Q: The target is a beta-lactamase-inhibitor-like PepSY-like domain-containing protein from Adhaeribacter: MKKVIYTVLLVTGLSVSTFAADDYRYSKEVKASSIAKAQFNDLYTGATNVSWVVTDKFQKAFFNLDGVNMTAFYDLDGNHLATTQVGKTNQLSEVALARIAKTYKGYEISKVIQYNSESTVYFVDLKKGEKEVLVRVMPDNYVYFFKQLK

The starting design is a 94-residue minibinder: RRRRNRRRFRRLYRELRRALSPDQLRQLEFFFRQFRRFRRRRRRRRRSRSRSRSRRILRRILSELLILMIFMADDNDELLDLFIELYRLIRRQQ

In silico complex, binder last:
């Protein structure tokens, strides 16, 4: 049986309640958490509503910075891997927007997710009726299909 | 040692093929080609100013696996475990 919380993850990717719970008790890597917290505090000065979820797979910090909900991902050694945040349609270039409109006629942009690692990638949730797809916009403004959500 | 990692990689790839859509597999196969080129270059290198290039290729592969873990496997713990195992295996290639 699939967990109720996975649907929230697929759509938002930033829900704190999705990961807050029972996995926290399985954290064994106190050293790694200290390293991750130190890197987090150095990088995200002024973060609020910080909540950590640490599992045997990842260390995740859910937080708000300047009114934007964000999630920072760390490996178990405490190295920063990536940060996701709620994005805005106006962060997409006119070229990328035109390519979305051409390829996904009749789809509306429902949500933008900014993914930051070595470069910035935008994931764009597109809806048309009951259909929903996730596409990614690369730094060169080309749009690639990523996943069918519905 | 290298034979064990190669067998583990092939097993993980077969399991991912069962769990992923055709489009997800095409994306994954692209990055596995980059990974195989990375391994070939390390074996055949004439020395080895290629080390920084190899690290960039490895980081790209790991970054794409992370995207898959974050955005494709979050509703499937078995798939997530497969991606994490693959991530660890590739990371050890440094």
């Amino acid at each position: 049986m699939k967990k109720v919380i996975y649907t929230v993850l697929l759509v938002t990717g930033l829900s704190v309640s999705t990961f807050a719970a029972d996995d926290y008790r399985y954290s064994k890597e106190v050293k790694a958490s200290s390293i991750a917290k130190a890197q987090f505090n150095d990088l995200y000065t002024g973060a609020t509503n910080v909540s950590w979820v640490v599992t045997d797979k990842f260390q995740k910090a859910f937080f708000n910075l300047d009114g934007v909900n964000m999630t920072a991902f760390y490996d178990l050694d405490g190295n920063h891997l990536a940060t996701t945040q709620v994005g805005k349609t106006n962060q997409l270039s006119e070229v990328a927007l035109a390519r979305i409109a051409k390829t996904y006629k009749g789809y509306e942009i429902s949500k933008v997710i900014q993914y930051n690692s070595e470069s910035t990638v935008y994931f764009v949730d597109l809806k048309k009726g009951e259909k929903e797809v996730l596409v990614r916009v690369m730094p060169d403004n080309y749009v690639y299909f990523f996943k069918q959500l519905k | 040692r290298r034979r064990r990692n190669r067998r583990r990689f092939r097993r993980l790839y077969r399991e991912l093929r069962r769990a992923l859509s055709p489009d997800q597999l095409r994306q994954l196969e692209f990055f596995f080609r980059q990974f195989r080129r990375f391994r070939r270059r390390r074996r055949r290198r004439r020395r080895s100013r290629s080390r920084s290039r190899s690290r960039r290729i490895l980081r790209r592969i790991l970054s794409e696996l992370l995207i898959l873990m974050i955005f494709m496997a979050d509703d499937n713990d078995e798939l997530l475990d497969l991606f994490i195992e693959l991530y660890r295996l590739i990371r050890r290639q440094q």

Where is the site?

A: Mostly on the target's strands, where hydrophobic residues such as F73, Y115, F123 and F146 lie among charged ones such as R136 and K147. Structures and binding outcomes alike are computed, not measured.

Q: The first trial makes F71L and D75M. Binder F71, in helix 3, touches target I113, Y115, F123 and F146 and makes a backbone hydrogen bond with K147; binder D75, in a loop, has no steady partner. Is it correct that the variant outperforms the start?

A: No, it is predicted to underperform, so the start remains the working design. No reliable pose emerges. Leucine may cover the patch less well than a ring, though neither mutation is isolated.

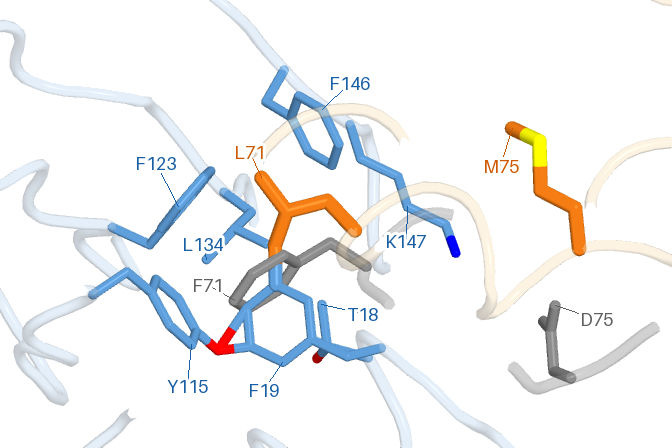
F71L and D75M near target Y115, F123 and F146, with old side chains gray, new ones orange and target residues blue. Dashes in these pictures mark polar contacts in a single prediction; a bond that most other predictions lack is treated as absent in the text.

Q: Take M69I and D75G, where binder M69 in helix 3 rests on target F58. Does this variant bind better?

A: Yes, in the prediction, and both mutations are kept. I69 still meets target F58 and G75 finds no partner, so contacts don't explain the gain. Glycine may ease the loop's turn.

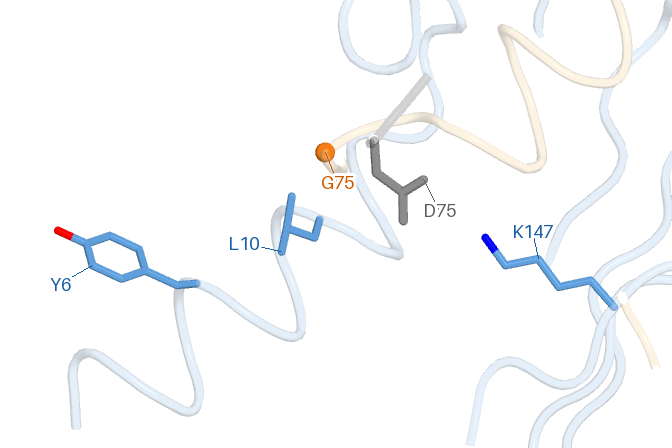
D75G near target Y6, L10 and K147.

Q: Binder loop residue D74 touches target F19, while binder L80 in helix 4 now lacks a steady contact. Would D74V and L80F make a poorer binder?

A: Yes, a far poorer one is predicted, without a dependable pose. Losing the loop's charge or adding bulk could be responsible.

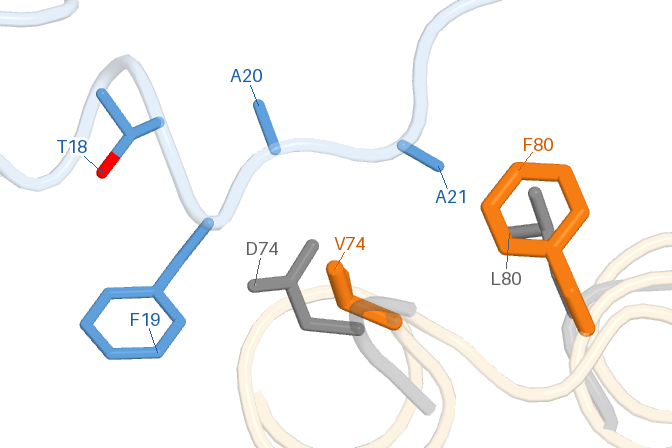
D74V and L80F with target T18, F19, A20 and A21.

Q: In helix 3, E64 forms a salt bridge with target R136, and I67 lies against target Y115, F123 and F146. Is it fair to say E64K with I67R outperforms the working design?

A: No, it is predicted to underperform badly, and its placement is uncertain. Lysine plausibly repels target R136, while arginine would bury a charge among aromatic rings.

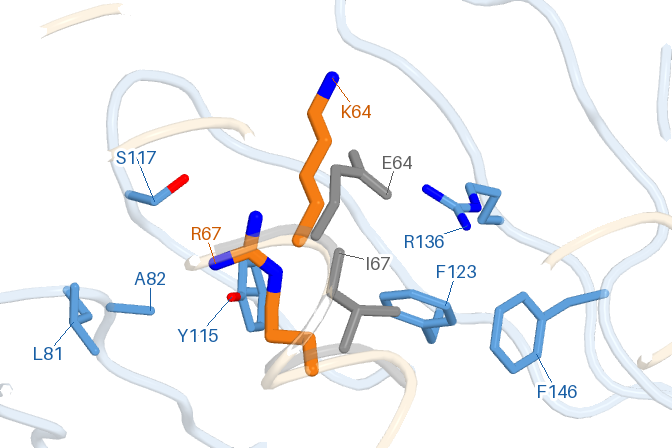
I67R and E64K with target Y115, F123, R136 and F146.

Q: Q24D in helix 2 and L80M both replace residues without steady contacts. Does that variant come out ahead?

A: Yes, predicted binding improves, and both carry forward. D24 forms a salt bridge with target K147, M80 reaches target K57, and binder Q27 gains a hydrogen bond to target F146's backbone. Charge pairing and flexible packing may both help.

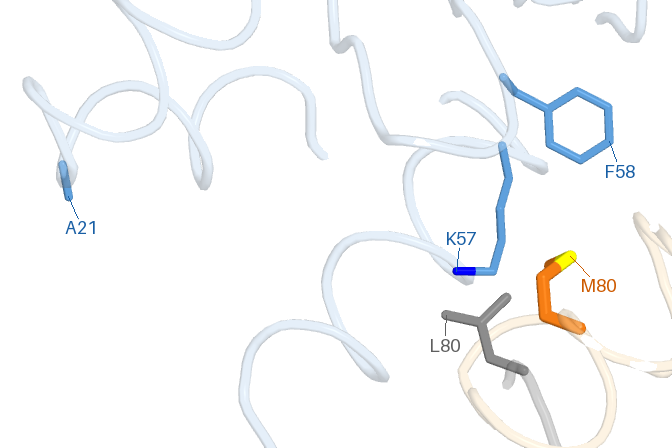
L80M near target A21, K57 and F58.

Q: Suppose I67F were present on that aromatic patch, with R88M in helix 4, where arginine grazes target D56 and L76. Would binding suffer?

A: No, it is expected to improve, making this the working design. The pose shifts. F67 keeps the aromatic contacts and adds target I113 and a backbone hydrogen bond with Y115, while M88 settles against target D75 and L81. The ring probably fills the patch better, but either mutation could contribute.

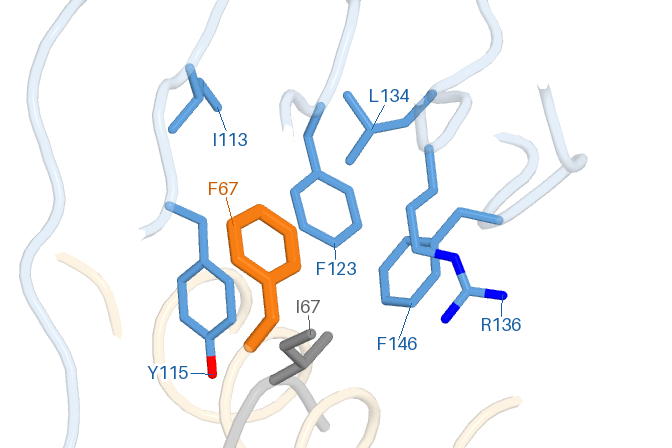
I67F among target I113, Y115, F123 and F146.

Q: Binder E64 pairs with target R136, binder L68 touches target F146, and binder E85 pairs with target K57. Is it correct that E64W, L68Y and E85D together do better?

A: No, they are predicted to do far worse, with no trustworthy pose. Two larger rings on helix 3 may crowd the interface, and the shorter acid on helix 4 may reach less well.

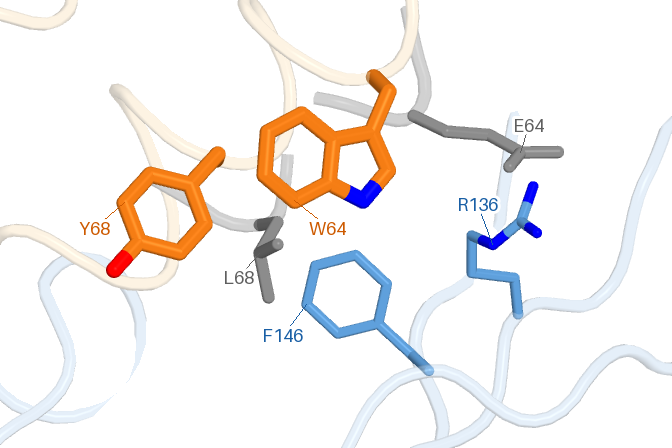
E64W and L68Y beside target R136 and F146.

Q: M72 in helix 3 brushes target K147. D81 in helix 4 hydrogen-bonds to target T55 and touches K57, near the like-charged D56. Does M72V with D81A outperform the working design?

A: No, its modelled binding is weaker. In a shifted pose, V72 meets target F146, and A81 meets target K57 and F58. Losing the hydrogen bond may outweigh relief from repulsion.

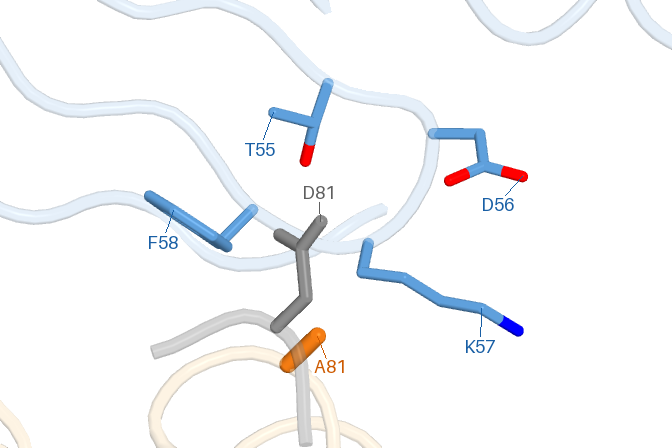
D81A beside target T55, D56, K57 and F58.

Q: Suppose that aspartate changed through D81V instead, alongside R91Y in the same helix, where arginine skims target L81. Would the binder be poorer?

A: Yes, by prediction. V81 contacts target T55, K57 and F58, while binder Y91 has no steady partner. Both replacements at 81 lose the hydrogen bond, suggesting it matters, though neither comes alone.

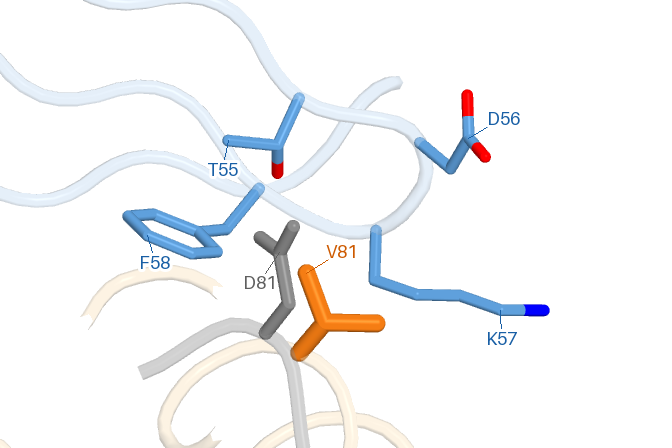
D81V beside target T55, D56, K57 and F58.

Q: In helix 3, R60 sits near the like-charged target R136, which binder E64 pairs with. Binder F71 now touches target I113, L134, K147 and L149. Is it true that R60M, E64L and F71Y together outperform the working design?

A: True, they are predicted to, and all are kept. M60 meets target M138, L64 lies against target R136, and binder Y71 retains the same partners. Binder F31 also gains target F146. Removing the repulsion and adding packing may more than repay the lost salt bridge.

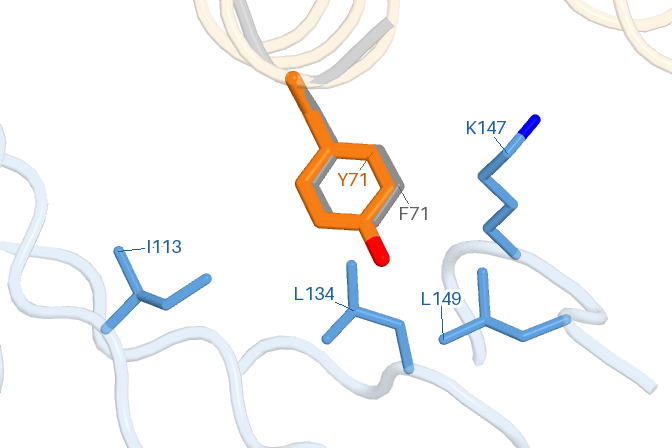
F71Y among target I113, L134, K147 and L149.

Q: Neither I61 in helix 3 nor loop residue D74 now holds a target contact. Does I61K with D74G bind better?

A: No, the designs are predicted to perform alike, so neither mutation stays. Neither new residue engages the target, which probably explains the tie.

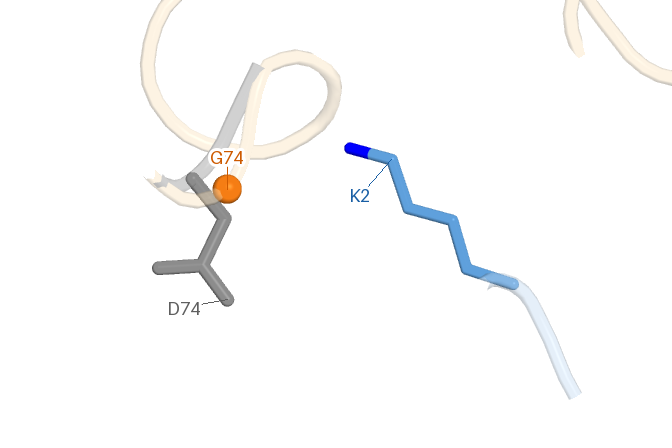
D74G near target K2.

Q: A19 in helix 1 has no steady partner, and M72 still only brushes target K147. Would A19R with M72V weaken binding?

A: Yes, predicted binding falls sharply, and no pose is convincing. The old contacts don't explain this. M72V appears in two setbacks, making it suspect, but it is never isolated.

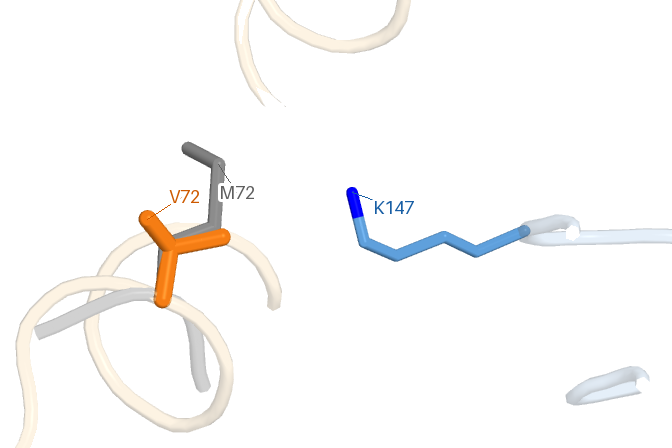
M72V near target K147.

Q: Now the loop mutation D74G comes with Y87F in helix 4, where tyrosine grazes target L81. Is it correct to call that an improvement?

A: No, computed performance is on par, and the working design stands. Neither new residue makes a steady contact, so the tyrosine hydroxyl seems dispensable.

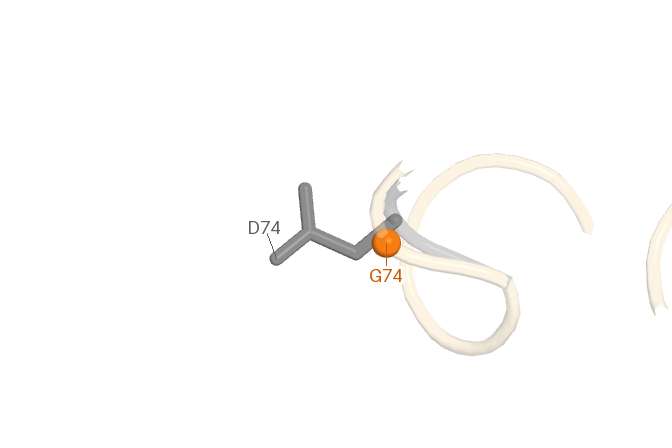
D74G, with no target residue close enough to draw.

Q: Binder F67 nestles among target I113, Y115, F123, L134 and F146, and binder I70, a turn along, touches target F73. Does F67Y with I70M outperform the working design?

A: No, it underperforms by a wide predicted margin. Y67 hydrogen-bonds to target S119's backbone but leaves I113, L134 and F146, while M70 adds target A82 and Y115. The hydroxyl may draw the ring out of its hydrophobic seat.

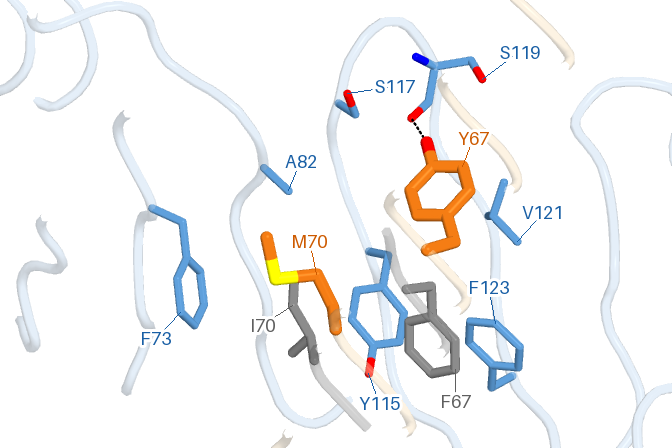
F67Y and I70M with target F73, Y115, S119 and F123.

Q: In helix 3, R59 leans on target E118, and L68 on target F146. With R59Q and L68T, would the binder be poorer?

A: Yes, a poorer one is predicted. Q59 loses its contact. T68 still touches target F146, but binder F31 no longer does. Small, polar threonine may support that cluster less well.

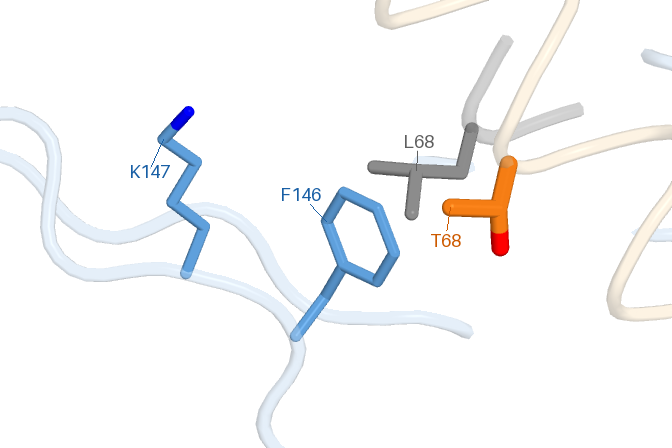
L68T beside target F146 and K147.

Q: L64E, F67I and Y71F restore starting residues where the binder touches target R136, the aromatic patch and L149. Is it correct that this variant binds better?

A: No, its predicted binding is far worse. The pose shifts and E64 regains its salt bridge, but I67 loses target I113 and L134, and F71 loses target L149. The salt bridge apparently cannot make up for the altered packing.

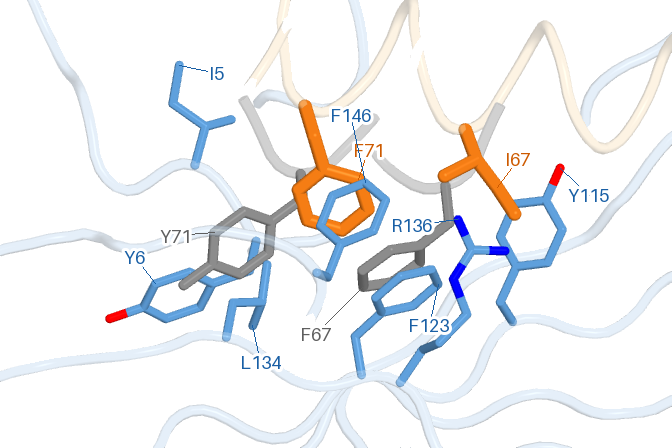
Y71F and F67I with target Y115, F123, L134 and F146.

Q: Which design is best overall?

A: The one carrying Q24D, R60M, E64L, I67F, M69I, F71Y, D75G, L80M and R88M. Its interface is confidently modelled, and it is predicted to bind far better than the start: RRRRNRRRFRRLYRELRRALSPDDLRQLEFFFRQFRRFRRRRRRRRRSRSRSRSRRILRMILSLLLFLIIYMADGNDELMDLFIELYMLIRRQQ

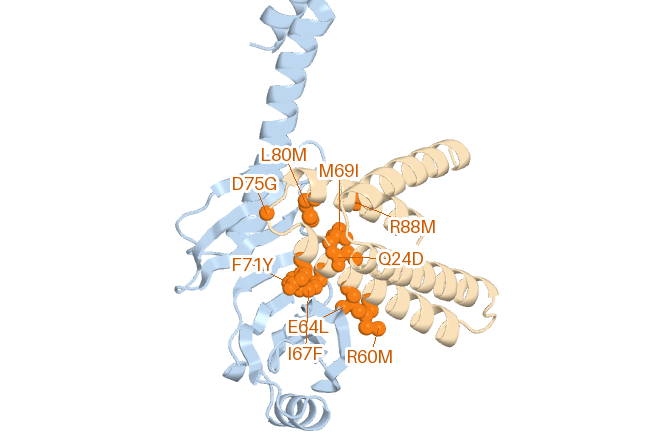
The final complex, with the target pale blue, the binder pale orange and side chains that differ from the start as orange spheres.

Q: What does this target want from a binder?

A: The predictions favor a hydrophobic face on helix 3: phenylalanine at 67 among the target's aromatics, tyrosine at 71 by target L134 and L149, leucine at 68 on target F146, and uncharged M60 and L64 by target M138 and R136. On helix 4, they favor methionines at 80 and 88, with D81 hydrogen-bonding to target T55. On helix 2, an acid at 24 suits target K147.

They disfavor variants with arginine or tyrosine at 67, lysine or tryptophan at 64, tyrosine or threonine at 68, valine at 72, or small nonpolar residues at 81. Because the mutations come in groups, each single-position preference remains an inference.